The starting design is a 123-residue nanobody directed at a TIGR02391 family protein from Actinomycetes, whose sequence here may cover only one domain.

Target: MGAARRLWLSEHYREAVASAAEALVTHVQARTGRRDLPATSLWQQVFSASDPKEGQARLRWPGDPQDQAVRSMNDGLRQFAPGAQMTIRNTSAHGTDGMTAQDALERLAALSLLARWGDA

Starting nanobody: QVQLVESGGGLVQAGGSLRLSCAASGFTVSNYNSGWYRQAPGKEREFVAAIISSGGSIYYADSVKGRFTISRDNAKNTVYLQMNSLKPEDTAVYYCAVNKGDGGTVLFNFKYWGQGTQVTVSS

This is the structural model for those sequences.
């Protein structure tokens, strides 16, 4: 009973995190109109520091873009989001070890932070 | 329906000023993110400036910072681009663009565009 339940819970947690990561990318693709971009490229575009070409989208922290605190938040997310998406999704989709409930909550919390940026 | 009409373009000598206007109809301009793009012959359309629906965040391309000012008059439902210290490289068709603001963080994915107004800066 315990071994079968533990395997199911571990499989469920891994699948739940992978599904949340896909839903986040799909949500941002819809909001930006960039359904043509895979996850890593999407995050690189929306947080890019370069001027937006026609059709490109950006995600930005609210406030004056000349404010150092706002610039630091935008720069931080530009570095964080692609790496987080790759490592969170890859670990949750392809891992051979069971994922604990705590591991799943940590990964869901990181995805929730990104979702606030894509939604706010 | 969302409609945008640019005006105020023309011929001006280098160092001069122009103010472009973008009159909006079919929507309330303060609920939309607004911006200006420009396109010179043979080049891609490039970003110039944007003002977010809340009015608290304003963005400029590096090439125009300190010379151009975007603003919005909600009573007239109009977005402006004040262009000072104009240079020959500012010669382009200038386009107003908008997309519905969500009070949020998604910027520059402009959906609705005007027909453009020509700005020509002579040396």
């Amino acid at each position: 009973m315990g071994a079968a339940r533990r395997l199911w819970l571990s499989e469920h947690y891994r699948e739940a995190v992978a599904s949340a990561a896909e839903a986040l990318v799909t949500h941002v693709q819809a909001r930006t109109g960039r359904r043509d971009l895979p996850a890593t490229s999407l995050w690189q575009q929306v947080f890019s520091a370069s001027d937006p070409k026609e059709g490109q989208a950006r995600l930005r922290w609210p406030g004056d873009p000349q404010d150092q605190a706002v610039r630091s938040m935008n720069d931080g997310l530009r570095q964080f989001a692609p790496g987080a998406q790759m490592t969170i999704r890859n670990t949750s989709a392809h891992g051979t070890d069971g994922m604990t409930a705590q591991d799943a909550l940590e990964r869901l919390a990181a995805l929730s932070l990104l979702a606030r940026w894509g939604d706010a | 329906q969302v409609q945008l009409v640019e005006s105020g373009g023309g011929l001006v000598q280098a160092g001069g000023s122009l103010r472009l206007s973008c009159a909006a109809s079919g929507f309330t301009v303060s609920n939309y993110n607004s911006g200006w793009y420009r396109q010179a012959p043979g080049k891609e359309r490039e970003f110039v400036a944007a003002i977010i629906s809340s009015g608290g965040s304003i963005y400029y391309a590096d090439s125009v910072k300190g010379r151009f000012t975007i603003s919005r008059d909600n009573a007239k439902n109009t977005v402006y681009l004040q262009m000072n210290s104009l240079k020959p490289e500012d010669t382009a068709v200038y386009y107003c663009a908008v997309n519905k603001g969500d009070g949020g963080t998604v910027l520059f994915n402009f959906k609705y565009w005007g027909q453009g107004t020509q700005v020509t800066v002579s040396s």

Numbering runs sequentially along each chain and follows no antibody scheme. All structures and binding changes described here come from a computational model that assesses predicted interfaces, and none has been measured.

The binder lays CDR3 along a target strand, with Thr105 and Leu107 making backbone hydrogen bonds to the target's Arg60 and Arg58. Nearby, the binder's Asp102 forms a salt bridge with Arg31 on a target helix. CDR2 reaches the target's Arg60, Gly63 and Pro65, while the framework meets the target loop from Asp51 to Glu54. Each variant is compared with the template, the best design so far, and every substitution is in the binder.

If we introduce Gly104Asp, what we see is much looser predicted binding. Gly104, in CDR3, only grazes the target's Ala120, and the variant has no reliable pose from which to read new contacts. The loop may need glycine's flexibility here, or lack room for a side chain.

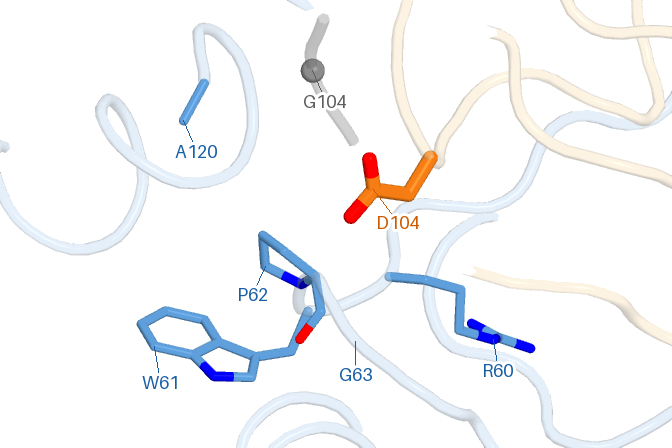
Gly104Asp laid onto the template's pose near the target's Arg60, Pro62 and Ala120, with the old side chain gray, the new one orange and target residues blue. Here and below, any dashes link polar atoms that lie close in one sampled model; the discussion ignores those that don't recur across predictions.

The variant combining Ile58Val, Tyr59Trp and Phe108Leu probably binds far less strongly. In the template's CDR2, Ile58 brushes the target's Pro65 and Tyr59 rests against Arg60 and Pro65. In CDR3, Phe108 lies on the target's Pro52 and Arg58. All three substitutions keep a broadly similar chemistry while changing size, but the model cannot place the variant with confidence, and the loss cannot be assigned to any one of them.

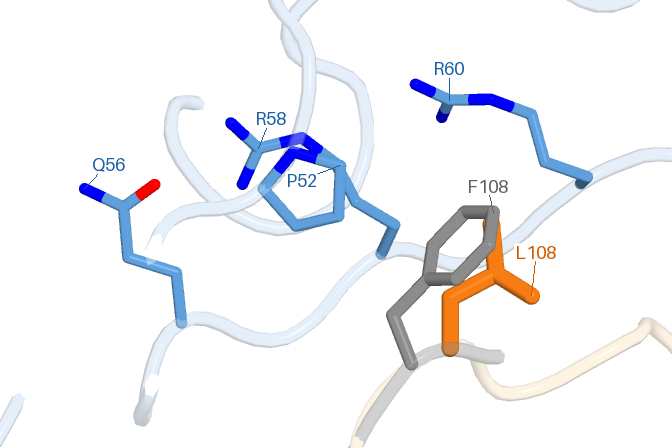
Phe108Leu beside the target's Pro52, Gln56, Arg58 and Arg60.

Relative to the template, Tyr59Gln, Asp102Trp and Thr105Asp together greatly weaken the predicted association. They remove the ring that lies on the target's Arg60 and Pro65, give up the salt bridge to Arg31, and put a charge where threonine nestles against Arg60, Pro62 and Ala120. No dependable pose emerges, and any of the three could be responsible.

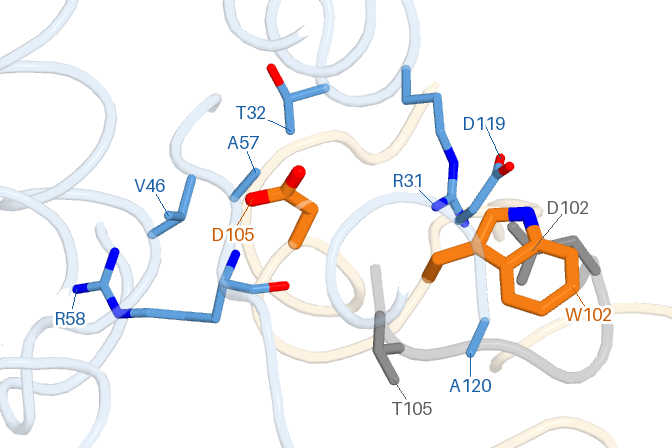
Thr105Asp and Asp102Trp laid onto the template's pose, with the target's Arg31, Thr32, Arg58 and Ala120.

Provided Gly103Lys, Thr105Trp and Phe108Ile are present together, the binder's hold on the target is expected to tighten. The greatest change in contacts is at position 105. Where threonine lay against the target's Arg60, Pro62 and Ala120, tryptophan reaches in among Trp43, Phe47, Leu59, Arg60, Trp61, Leu77, Leu114, Trp117 and Gly118. This is a largely hydrophobic pocket between helices and strand, a natural setting for an indole ring.

The backbone bonds shift too. The binder's Val106 takes over the pairing with the target's Arg60 from position 105, and Ile108 pairs with Arg58, keeping phenylalanine's packing on that residue but losing Pro52. Position 103, which only skimmed the target's Ala120, now makes a backbone hydrogen bond to Arg31, as does Trp105. This variant alone cannot divide the credit, and all three substitutions pass into the new template.

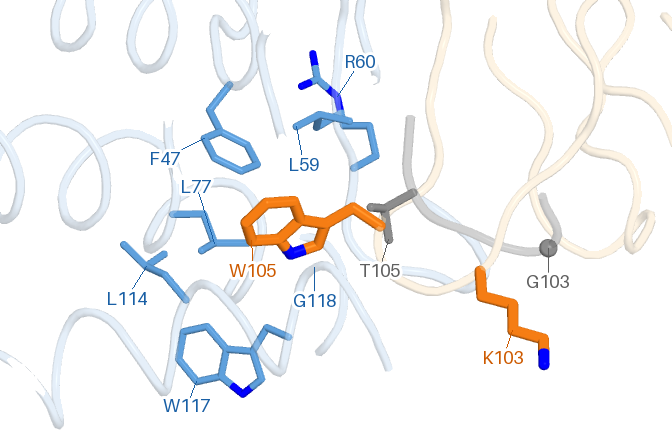
Thr105Trp and Gly103Lys, with the target's Phe47, Leu59, Leu77, Leu114 and Trp117.

If we introduce Gly104Leu on this template, predicted binding becomes much looser. Gly104 now sits in light contact with the target's Arg31, Pro62 and the stretch from Trp117 to Ala120. The leucine variant finds no convincing pose. Since a charged and a hydrophobic side chain have both fared badly, the constraint is more likely space or backbone shape than polarity.

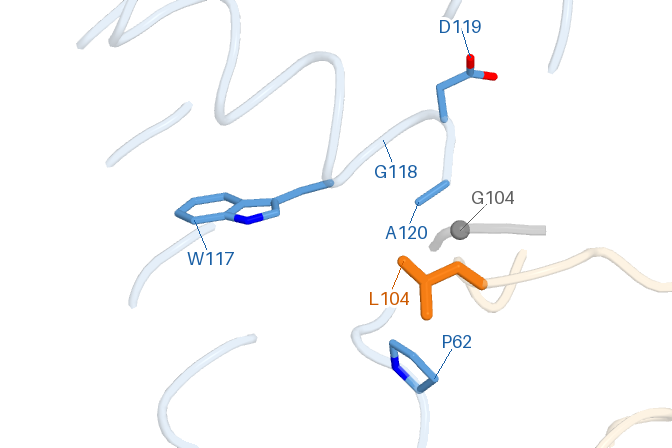
Gly104Leu near the target's Pro62, Trp117, Gly118, Asp119 and Ala120.

The Lys103Tyr variant probably binds much less strongly. Lys103 bonds to the target's Arg31 through its backbone, which tyrosine could in principle also do, and the variant's pose is too uncertain to interpret. The contacts therefore do not explain the loss, though a rigid ring may fit less easily than a flexible lysine.

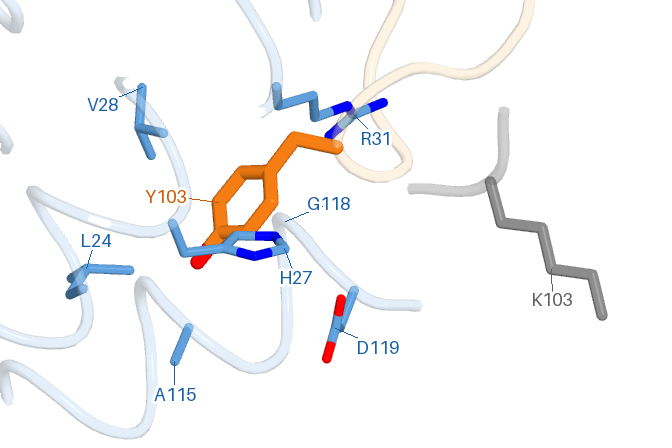
Lys103Tyr laid onto the template's pose near the target's His27, Val28, Arg31 and Asp119.

Compared with the template, Lys103Gly, Trp105Ser and Ile108Pro sharply weaken the modelled association, leaving no trustworthy pose. Serine is far too small to fill the tryptophan's pocket. Proline lacks the amide hydrogen that Ile108 can offer in pairing with the target's Arg58, and glycine may loosen the loop beside Arg31. These are plausible causes that the variant does not separate.

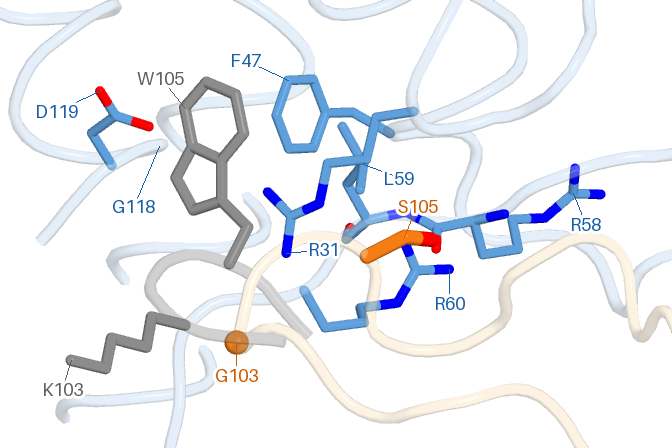
Trp105Ser and Lys103Gly laid onto the template's pose, with the target's Arg31, Phe47, Leu59 and Arg60.

With Gly56Tyr, Gly104Pro and Ile108Glu present, the binder's hold is expected to loosen greatly. Gly56, in CDR2, makes only glancing contact with the target's Gly63 and Asp64. Proline restricts the backbone just before the binder's Trp105, and glutamate replaces the hydrophobic side chain lying on the target's Arg58. The model settles on no clear pose, and the CDR3 changes leave the effect of Gly56Tyr unknown.

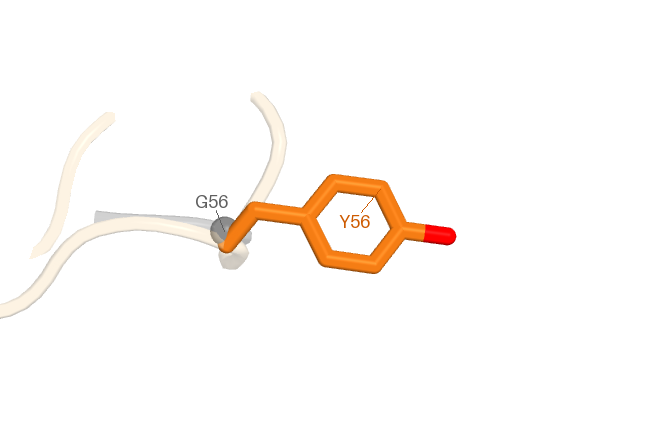
Gly56Tyr laid onto the template's pose, with no target residue close enough to be drawn.

If we introduce Val106Tyr, we see looser predicted binding. The backbone pairing with the target's Arg60 survives, but the side chain now lies on Pro62 instead of Arg60. Farther away, the binder's Arg45 and Asp62 lose hydrogen bonds to the target's Glu54 and Asp51, while Trp105 gains one to Trp117. A compact valine may simply sit better against the arginine than a long aromatic side chain does.

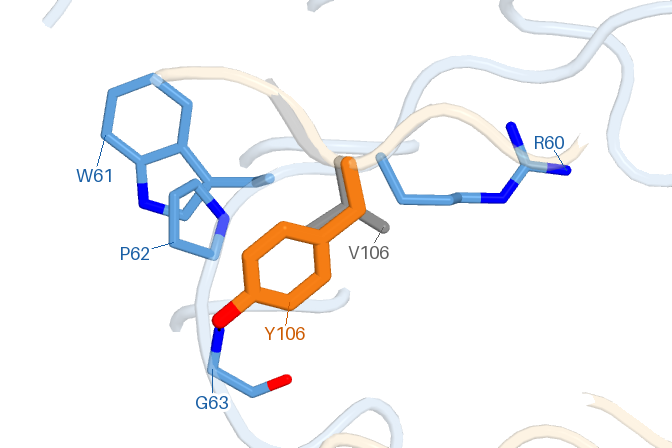
Val106Tyr beside the target's Arg60, Trp61, Pro62 and Gly63.

The Trp105Thr variant probably binds far less strongly. Restoring the starting threonine keeps packing on the target's Leu59 and Arg60 and adds a hydrogen bond to the backbone of Trp117, but abandons Trp43, Phe47, Leu77 and Leu114. The binder's Lys103 also loses its bond to Arg31. This single reversion shows that the template depends on Trp105, most likely because a hydrogen bond cannot make up for an emptied hydrophobic pocket.

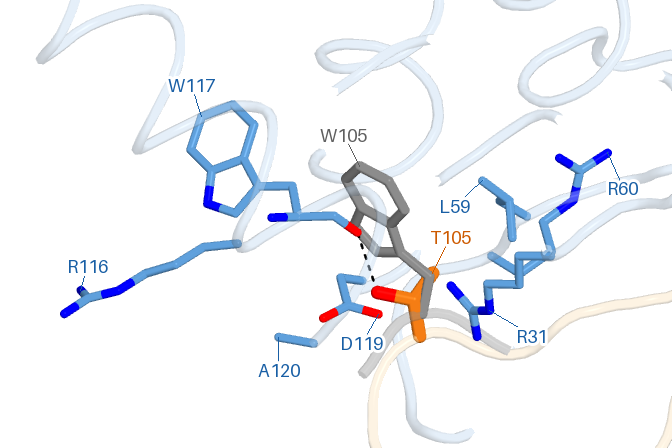
Trp105Thr near the target's Arg31, Leu59, Arg60 and Trp117.

Relative to the template, Ile108Glu alone greatly weakens the predicted association. Isoleucine both pairs with the backbone of the target's Arg58 and packs against it. Glutamate might seem a good partner for arginine, yet the variant cannot be placed with confidence. The site appears to value a nonpolar fit over an opposite charge.

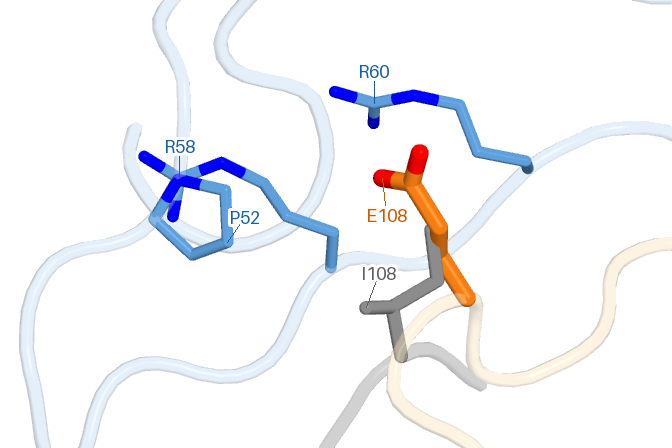
Ile108Glu beside the target's Pro52, Arg58 and Arg60.

Provided Ile108Phe is present, the binder's hold is expected to loosen markedly. The starting phenylalanine regains its contact with the target's Pro52 and still packs on Arg58, but the backbone pairing with Arg58 disappears. The binder's Trp105 also loses touch with the target's Trp43 and its bond to Arg31. Hydrophobicity alone is thus not enough. Isoleucine, whose β-branching favors an extended backbone, may help hold CDR3 so that the tryptophan seats fully.

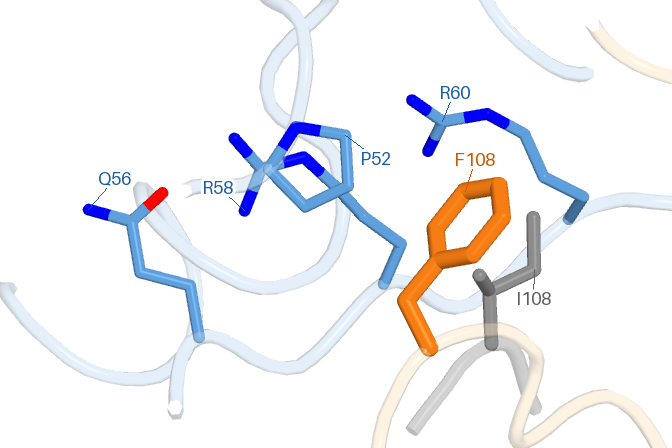
Ile108Phe beside the target's Pro52, Gln56, Arg58 and Arg60.

If we introduce Val106Thr, the model shows looser binding. Threonine has nearly the shape of valine and keeps both the pairing and the packing with the target's Arg60. Elsewhere, the binder's Tyr37 and Trp105 gain hydrogen bonds while its Arg45 and Asp62 lose them. The contacts give no clear explanation, though taken with the tyrosine result they suggest that this position prefers a side chain both compact and nonpolar.

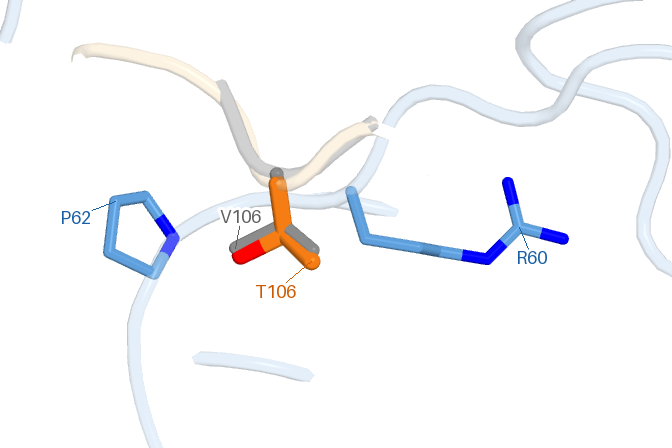
Val106Thr beside the target's Arg60 and Pro62.

The variant carrying Gly104Arg, Val106Thr and Ile108Tyr probably binds much less strongly, and its pose is unresolved. Val106Thr is already unfavorable alone. Arginine adds bulk and positive charge near the target's Arg31, and tyrosine returns an aromatic ring to the position facing Arg58. The result agrees with earlier variants without showing which substitution costs most.

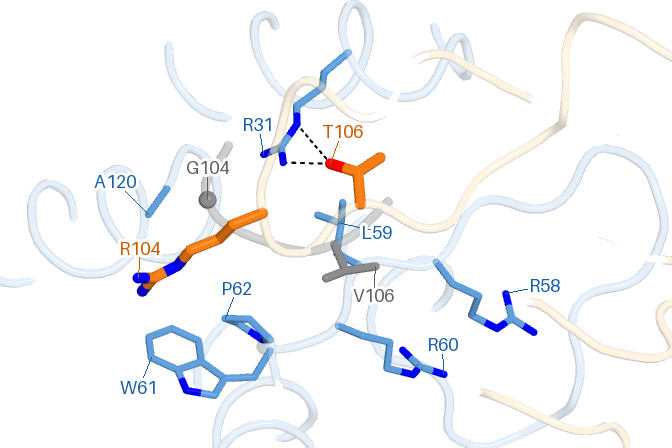
Gly104Arg and Val106Thr, with the target's Arg31, Arg58, Arg60 and Pro62.

Relative to the template, Asp102Ile strengthens the predicted association. The salt bridge with the target's Arg31 gives way to packing on the same residue. Arginine has a hydrocarbon stem that isoleucine can cover, and the ion pair may have been worth little once the cost of shedding water was paid. The binder's Tyr37 regains a hydrogen bond to the backbone of Pro52, while Trp105 loses its bond to Arg31. The binder's Arg45 and Asp62 also lose their hydrogen bonds, so those losses are unlikely to explain the Val106 results by themselves. Asp102Ile is carried forward.

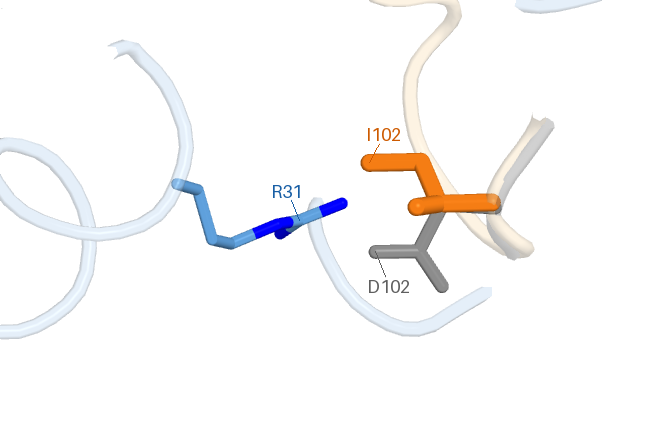
Asp102Ile beside the target's Arg31.

The best design overall carries Asp102Ile, Gly103Lys, Thr105Trp and Phe108Ile, all in CDR3. It is predicted to bind far better than the starting design, with moderate confidence in the modelled interface.

Final nanobody: QVQLVESGGGLVQAGGSLRLSCAASGFTVSNYNSGWYRQAPGKEREFVAAIISSGGSIYYADSVKGRFTISRDNAKNTVYLQMNSLKPEDTAVYYCAVNKGIKGWVLINFKYWGQGTQVTVSS

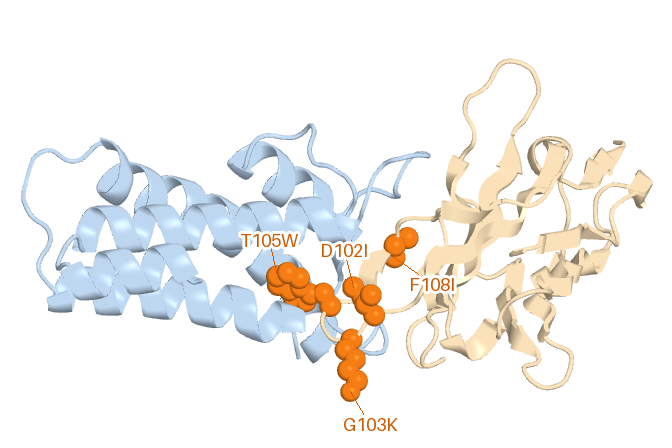
The whole final complex, with the target pale blue, the binder pale orange and the side chains that differ from the start as orange spheres.

For this target, the predictions favor a CDR3 that pairs with the strand at Arg58 and Arg60 and sinks a tryptophan from position 105 into the pocket lined by Trp43, Phe47, Leu59, Leu77, Leu114 and Trp117. They favor aliphatic, β-branched side chains against the target's arginines: Ile102 on Arg31, Val106 on Arg60 and Ile108 on Arg58. The binder's Gly104 is best kept, as is Lys103, although lysine's advantage over the original glycine is never isolated. The binder's Tyr37, Arg45, Phe47 and Trp113 hold the target loop from Asp51 to Glu54, and its Ser57 and Tyr59 meet Gly63, Arg60 and Pro65, but none of these is tested alone. The predictions argue against any side chain at 104, a small residue at 105, tyrosine at 103, a bulky or polar residue at 106, and an aromatic or acidic one at 108.